Designing a minibinder against a putative pterin-4-alpha-carbinolamine dehydratase

The binder covers one face of a target helix, the strand beside it and the loop that joins them. This surface mixes hydrophobic and polar side chains and offers a stretch of exposed backbone. The target is a putative pterin-4-alpha-carbinolamine dehydratase from Teredinibacter turnerae, and the binder has 91 residues. Nothing here rests on binding measurements; every structure and effect is a prediction.

Target sequence: MPIEIPAAELATAHCEICGKGAQSLTAPEQAAMLKVLDGWRLESLPDTPAAFIKDFQFANFSDALNFVNELGVVAEQESHHPLLTLTWGRVTVSWWSHSIGSVHRNDAVMAAKTDAVYQQRFA

Starting binder sequence: SRRAAEAIAENFIEALRRKLIPDLEVVERREEGDTTRILLRGRRRGRERRVELEVTLGPPRRYIRIRARFYDPDRGKPGELDIIAYPRRDQ

A model of the two together, with the target as the first chain:
């Protein structure tokens, strides 16, 4: 059984280089990550069979935009980038690794960092 | 609208300047139909960084798409960030 890594530890980790030969998370590893990533779900998207997805709510479009901008900066710092869909007061964040077409440990790391950004400044 | 798209793009550029690439500046701007391409340059830790923004006004319901490409000389491929915004309240 894979070891469950606390969300706080994931949030402080850094993304690894993820090439075409990198290993995706196995189903047990995905389950372990979802246990510690509160409110995240695993879904299929047109471009990937698996992505970590979460919706974040905001009082207005400006706060949603600020969240998107802050997350964009974190994504570039880690060289790992999400799909962000932003409506008036809601942001949907989707993480997956394009090089392998699935979820990788990096995606769990970034999901945890996403939660940290939200909790610190927008919760 | 084009004004809203420009505002969202400028807000993103300012966030990058403030938090990542302090001397980031626009060096070229070209409009091609519903797409505006913005080339930016700056330095981070003594190394040149380039950012290309592709800002598209998308039918049918007036979404704004910003695709950012981040060029770092230590990285083989640019990073790509994709933002799709629906600024209207009922979207």
């Amino acid at each position: 059984m894979p070891i469950e890594i606390p969300a706080a530890e994931l949030a402080t980790a850094h993304c690894e280089i993820c090439g075409k030969g990198a290993q995706s998370l196995t189903a047990p590893e995905q389950a372990a990550m979802l246990k510690v990533l509160d409110g995240w779900r695993l879904e299929s998207l047109p471009d990937t069979p698996a992505a970590f997805i979460k919706d974040f709510q905001f009082a207005n479009f400006s706060d949603a935009l600020n969240f998107v901008n802050e997350l964009g900066v974190v994504a570039e710092q880690e060289s790992h980038h999400p799909l962000l869909t932003l409506t008036w007061g809601r942001v949907t964040v989707s993480w997956w690794s394009h090089s392998i077409g699935s979820v990788h440990r990096n995606d769990a790391v970034m999901a945890a960092k996403t939660d940290a950004v939200y909790q610190q400044r927008f919760a | 609208s084009r004004r809203a798209a420009e505002a969202i793009a400028e807000n993103f550029i300012e966030a990058l300047r403030r938090k990542l690439i302090p001397d980031l500046e626009v060096v070229e701007r070209r409009e091609e139909g519903d797409t505006t391409r913005i080339l930016l340059r700056g330095r981070r830790r003594g190394r040149e960084r380039r950012v290309e923004l592709e800002v598209t006004l998308g039918p049918p319901r007036r979404y704004i798409r910003i695709r950012a490409r981040f060029y770092d000389p230590d990285r083989g491929k640019p990073g790509e960030l994709d933002i799709i915004a629906y600024p209207r309240r009922d979207q």

At the start, the binder's first helix lies against the target helix, from Phe61 to Gln77. The binder's fifth strand pairs with the target strand through backbone hydrogen bonds to target Leu84 and Leu86. Each round makes one edit to the parent, meaning the best design so far, and is judged against it.

With A85K, the complex is predicted to be far more loosely bound. Binder Ala85 sits in the pairing strand, its methyl group against target Leu86. With lysine there, the binder cannot be placed reliably, so the new contacts are unknown. A long, charged side chain probably fits poorly against this hydrophobic spot. Alanine stays.

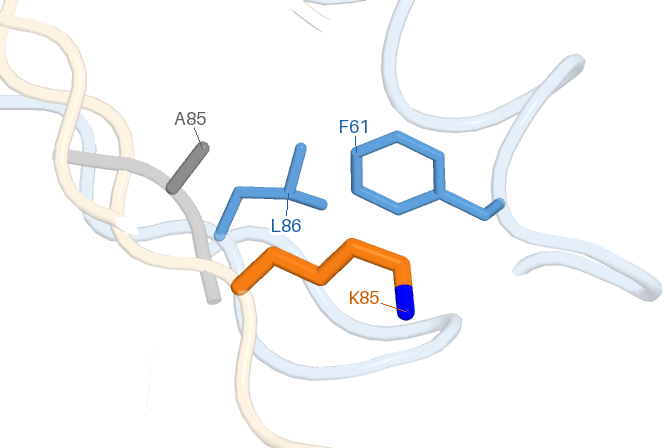
A85K beside target Phe61 and Leu86, with the old side chain in gray, the new one in orange and target residues in blue. These views use one predicted model apiece and draw its polar contacts as dashes; the text follows the consensus of the predictions, so the two can differ.

Bearing the L81P substitution, the binder is expected to bind the target much less strongly. Binder Leu81, earlier in the same strand, nestles against target Gly72, His81 and Pro82. The proline variant has no trustworthy bound arrangement. Proline has less reach than leucine and lacks a backbone NH, so it may both empty this site and distort the strand. The edit is dropped.

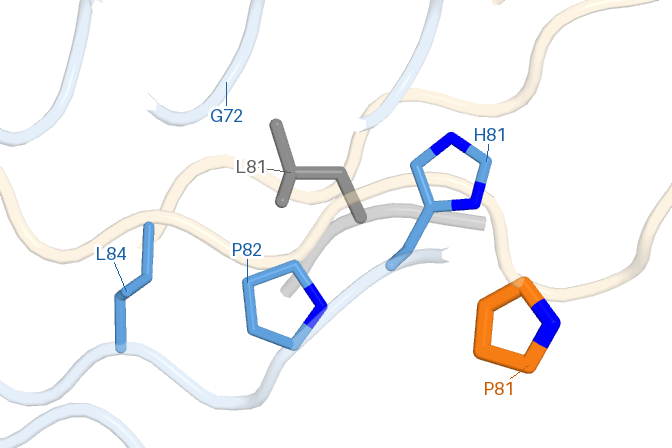
L81P laid onto the parent's pose, near target Gly72, His81, Pro82 and Leu84.

If F12W is introduced, binding is predicted to weaken. Phe12, in the binder's first helix, rests against target Asn69, and tryptophan does the same. The larger ring finds no new partner and may be harder to accommodate between the helices, although the contacts do not show why it loses. The parent keeps phenylalanine.

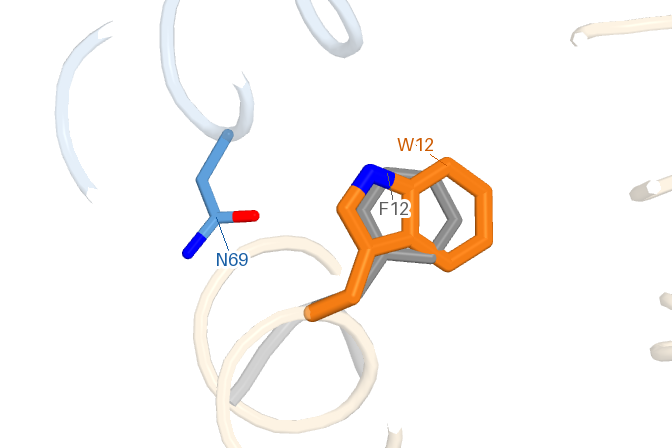
F12W next to target Asn69.

In round 4, the R89F variant is modelled to bind about as tightly as the parent. Arg89, in the binder's tail, leans on target Trp88, whereas phenylalanine makes no lasting contact with the target. Giving up that contact costs little, which suggests that it contributes little. The edit is not carried forward.

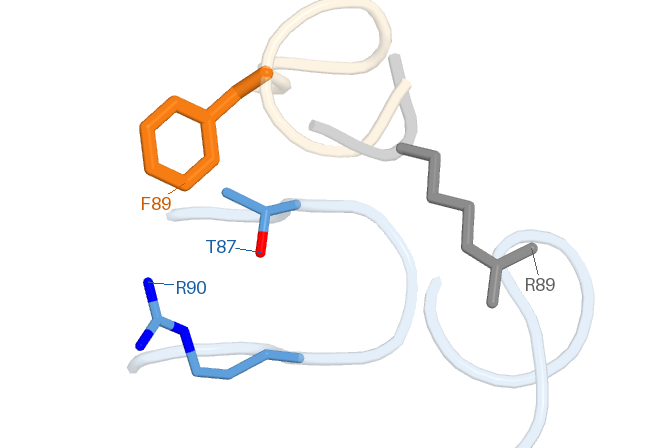
R89F near target Thr87 and Arg90, with the parent laid onto the new pose.

With A15L, the modelled complex seems more loosely bound. Ala15, in the binder's first helix, touches target Asn69, and leucine extends the contact to target Glu70. Both partners are polar, so the added hydrophobic bulk may crowd them or shield them from water without compensation. Alanine is retained.

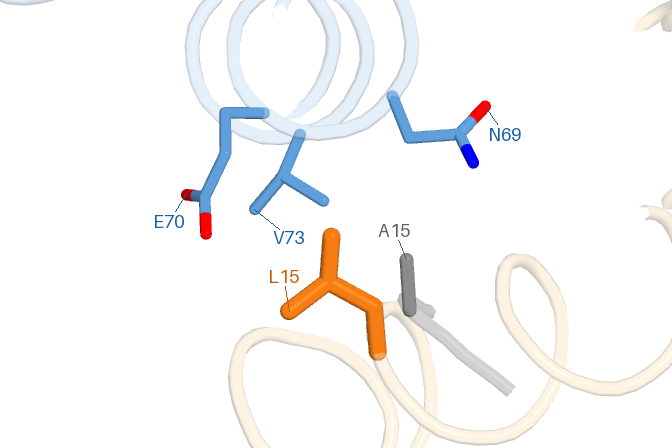
A15L beside target Asn69, Glu70 and Val73.

Carrying F70R, the binder is predicted to bind less strongly. Phe70, in the binder's fourth strand, lies against target Glu76. Arginine keeps that contact and adds a salt bridge to Glu76 and a hydrogen bond to target Ser79. Binder Tyr86 also gains a backbone hydrogen bond to target Trp88.

These gains do not explain the outcome. Exposed polar pairs must compete with water, and they may not repay the loss of a rigid aromatic ring. The edit is set aside.

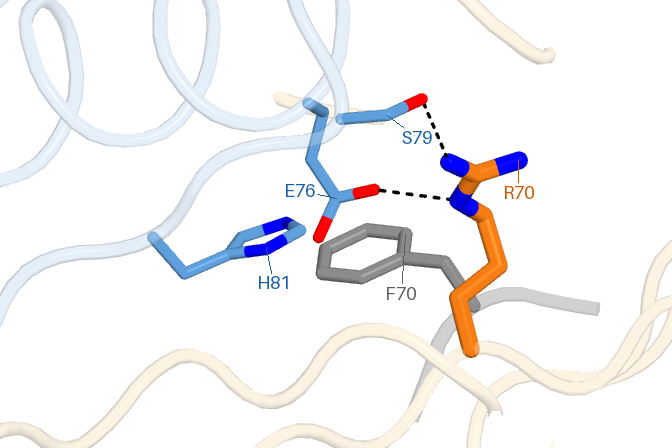
F70R among target Glu76, Ser79 and His81.

If Y86P is introduced, binding is expected to weaken. Binder Tyr86, just past the pairing strand, covers target Thr85 and Thr87 and makes a backbone hydrogen bond with target Leu86. The variant's position on the target is uncertain. Proline removes both the aromatic ring and the backbone NH, and either loss could loosen this end of the pairing. Tyrosine stays.

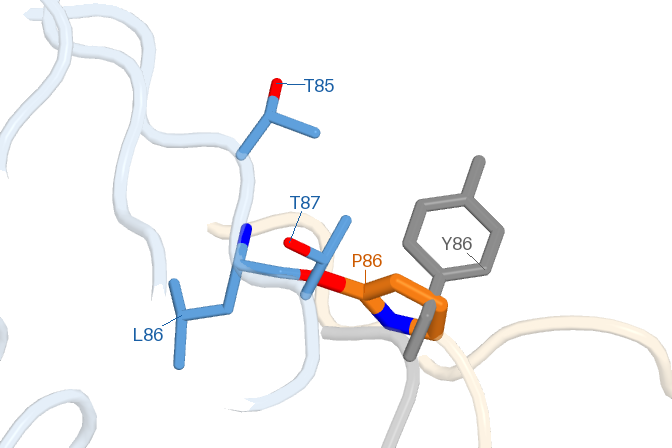
Y86P by target Thr85, Leu86 and Thr87.

In round 8, the R88F variant is predicted to bind far more tightly than the parent. Arg88, in the binder's tail, only grazes target Trp88, and phenylalanine is just as remote. Direct contacts therefore leave this large gain unexplained. Removing a flexible, positive side chain from an arginine-rich tail might change how the tail settles, but that is conjecture. The variant becomes the parent.

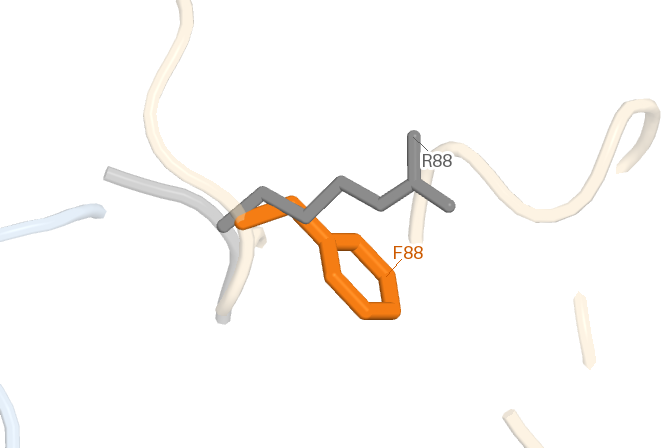
R88F, with no target residue near enough to be drawn.

With L20M, the complex is computed to be much more loosely bound. In this parent, Leu20 of the binder's first helix rests on target Glu76. Methionine also reaches target Val73 and Gln77, and binder Leu81 picks up a contact with target Gly72. The wider reach does not help, perhaps because leucine's compact, branched shape seats the helix better than a flexible chain does. The edit is dropped.

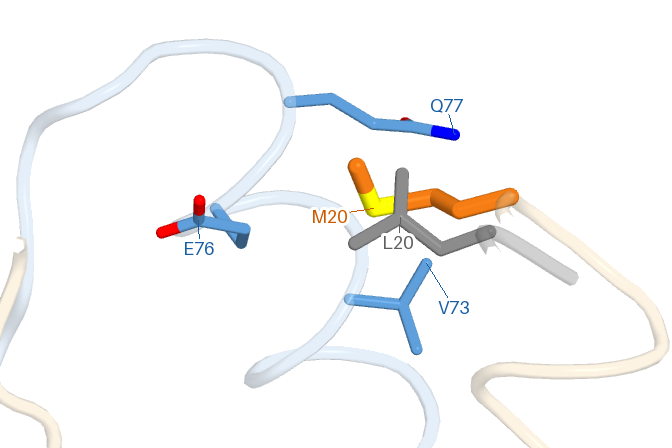
L20M against target Val73, Glu76 and Gln77.

Bearing F12L, the binder is expected to bind with roughly unchanged strength. Leucine takes over the contact of binder Phe12 with target Asn69, and binder Leu81 again meets target Gly72. Taken with the tryptophan result, this suggests that a medium-sized hydrophobic group suffices and need not be aromatic. Phenylalanine remains in the parent.

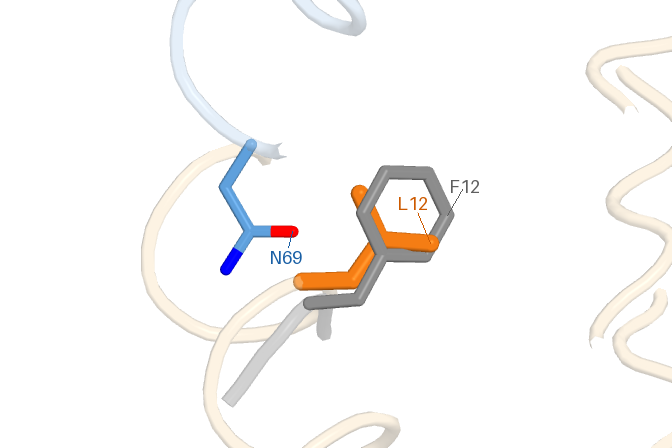
F12L next to target Asn69.

If L20Y is introduced, predicted binding weakens sharply. Tyrosine keeps the contact of binder Leu20 with target Glu76 and adds one with target Gln77. As with methionine, touching more of the target goes with a worse result. A flexible chain and a bulky ring both fall short, which points to a need for leucine's particular shape. Leucine stays.

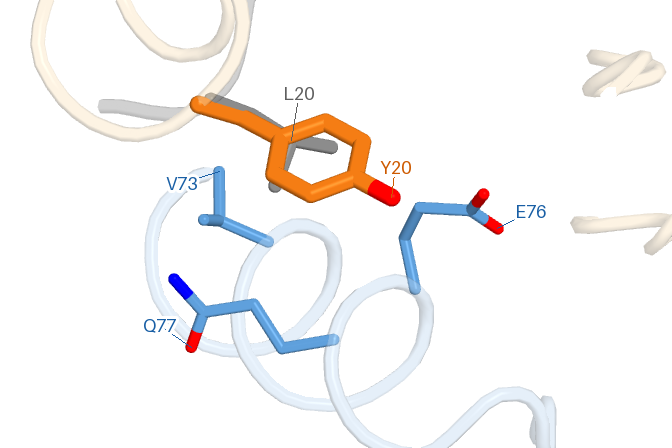
L20Y beside target Val73, Glu76 and Gln77.

In round 12, the E80P variant is modelled to bind more tightly than the parent. Binder Glu80, in the loop leading into the pairing strand, only brushes target His81. Proline instead lies against target His98, and its neighbours engage too. Binder Pro78 meets target His81, the backbone of binder Gly79 hydrogen-bonds to that histidine, and binder Leu81 contacts target Gly72.

Proline restricts the backbone, so it plausibly holds the loop in a shape that suits the target. This variant becomes the parent, carrying R88F and E80P.

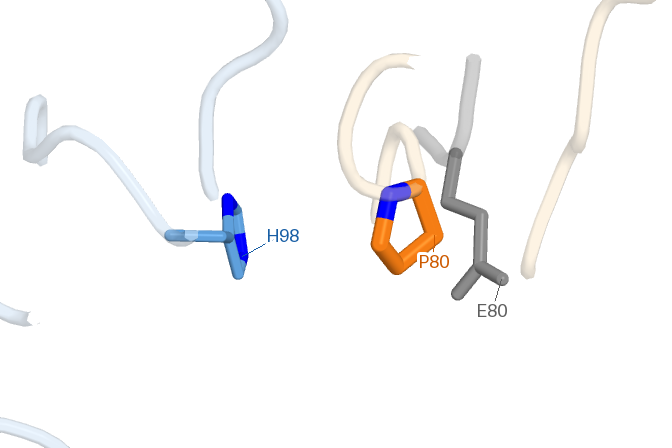
E80P next to target His98.

With R75W, the predicted complex seems more loosely bound. Arg75, in the same binder loop, lies against target Ser79. Tryptophan keeps that contact and reaches target Ile17, but binder Leu81 loses touch with target Pro82. The ring may nudge the loop and strand out of place, and it also removes a positive charge near an acidic part of the target. Arginine is kept.

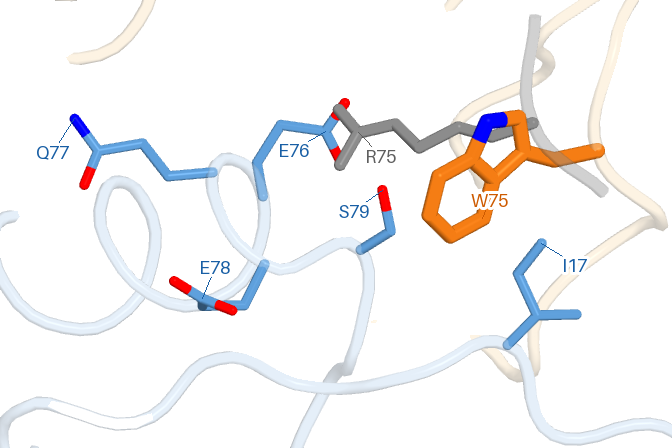
R75W near target Ile17, Glu76, Gln77, Glu78 and Ser79.

Bearing A85D, the binder is predicted to bind much less strongly. The contact of binder Ala85 with target Leu86 gives way to a model with no dependable placement. Charges of both signs have now fared badly here, consistent with a snug, nonpolar site. Aspartate is also a poor strand former. The edit is rejected.

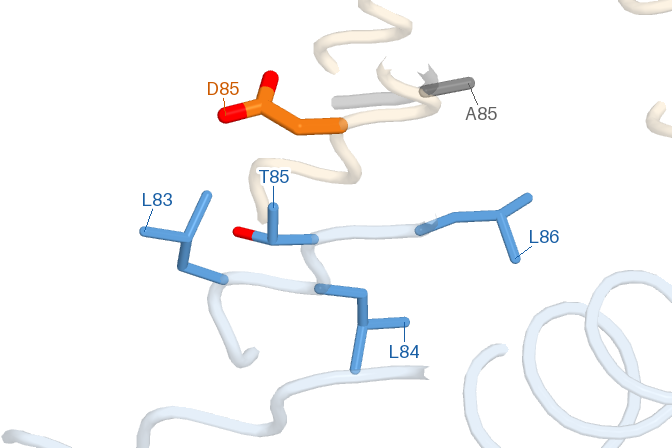
A85D laid onto the parent's pose, beside target Leu83, Leu84, Thr85 and Leu86.

If L81F is introduced, binding is expected to weaken greatly. Phenylalanine keeps the contacts of binder Leu81 with target Gly72, His81 and Pro82, and adds target Leu84. However, binder Arg75 leaves target Ser79, and binder Pro78 and Gly79 lose their hold on target His81. The ring appears too large for the site, prying the adjoining loop away. Leucine stays.

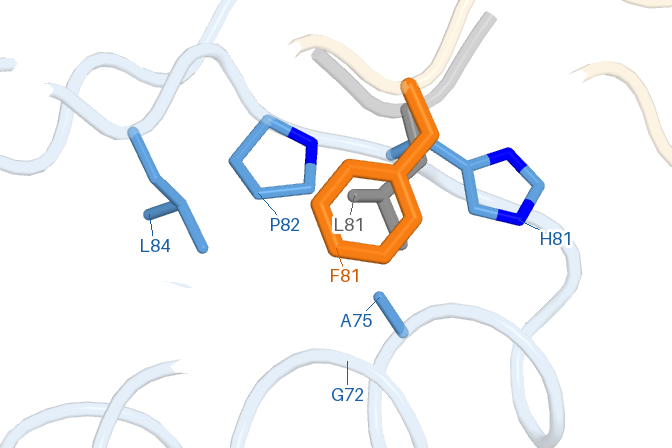
L81F among target Gly72, Ala75, His81, Pro82 and Leu84.

Round 16 repeats L20M on the current parent, and the variant is again predicted to bind far less tightly. Binder Leu20 now touches target Glu76 and Gln77, and methionine adds target Val73. The same result on a parent with a changed loop strengthens the case that the preference for leucine belongs to this position itself. The parent is unchanged.

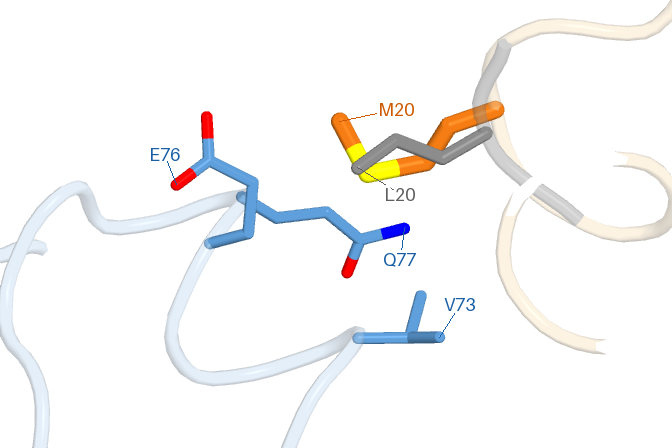
L20M on the current parent, against target Val73, Glu76 and Gln77.

With N11T, the complex is computed to be more tightly bound. Asn11, in the binder's first helix, touches target Leu65. Threonine keeps that contact and adds a hydrogen bond to target Asn69. Along the helix, binder Phe12 gains target Gly72 and binder Leu20 gains target Val73, while binder Ala15 parts from target Asn69.

Threonine offers both a methyl group and a hydroxyl, which likely suits this boundary between nonpolar and polar surface and lets the helix reseat slightly. The edit joins R88F and E80P in the parent.

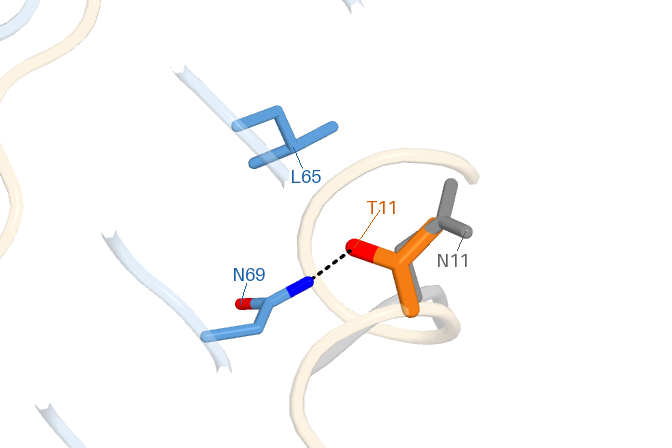
N11T beside target Leu65 and Asn69.

Carrying A85G, the binder is predicted to bind less strongly. Without the methyl group of binder Ala85, the contact with target Leu86 all but disappears, and glycine probably makes the strand more flexible too. Since lysine and aspartate also lose, the site seems to need a small, nonpolar side chain. Alanine is retained.

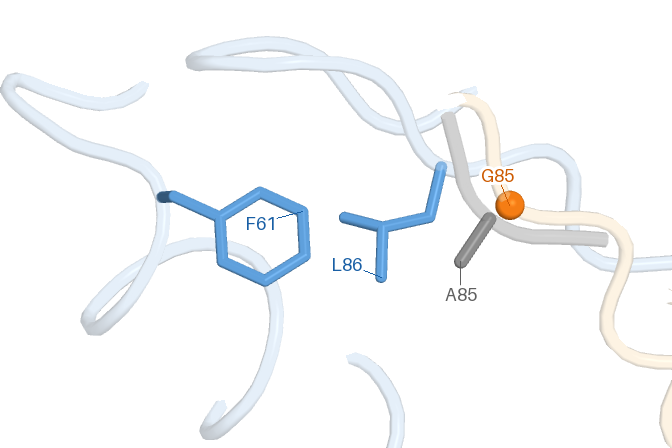
A85G near target Phe61 and Leu86.

The best design overall carries N11T, E80P and R88F. It is predicted to bind far more tightly than the starting binder, and its interface is modelled with confidence.

Final binder sequence: SRRAAEAIAETFIEALRRKLIPDLEVVERREEGDTTRILLRGRRRGRERRVELEVTLGPPRRYIRIRARFYDPDRGKPGPLDIIAYPFRDQ

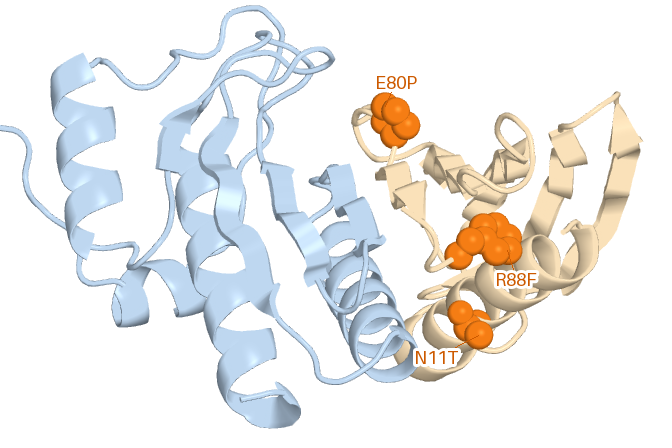
The whole final complex, with the target in pale blue, the binder in pale orange and the side chains that differ from the start as orange spheres.

The predictions favor a binder that pairs its backbone with target Leu84 and Leu86 and lines that strand with closely fitting side chains. This means leucine at binder position 81 against target Gly72, His81 and Pro82, alanine at 85 against target Leu86, and tyrosine at 86 over target Thr85 and Thr87. Proline is favored at binder position 80, in the loop facing target His81 and His98, where Arg75 and the nearby strand's Phe70 are also worth keeping.

Against the target helix, the predictions favor threonine at binder position 11, between target Leu65 and Asn69, phenylalanine or leucine at 12, alanine at 15 and leucine at 20. Binder Ile8, Ile83 and Pro87 cover target Phe61, Leu65 and Val68, and binder Arg18 and Lys19 form salt bridges with target Glu70, though none of these binder positions was varied. Phenylalanine at binder position 88 is strongly favored for reasons the contacts do not reveal.

In the binder, the predictions argue against charge or glycine at 85, proline at 81 or 86, methionine or tyrosine at 20, arginine at 70, and extra bulk at 12, 15, 75 or 81. On this target, extra contacts often accompany weaker predicted binding, and fit appears to matter more than reach.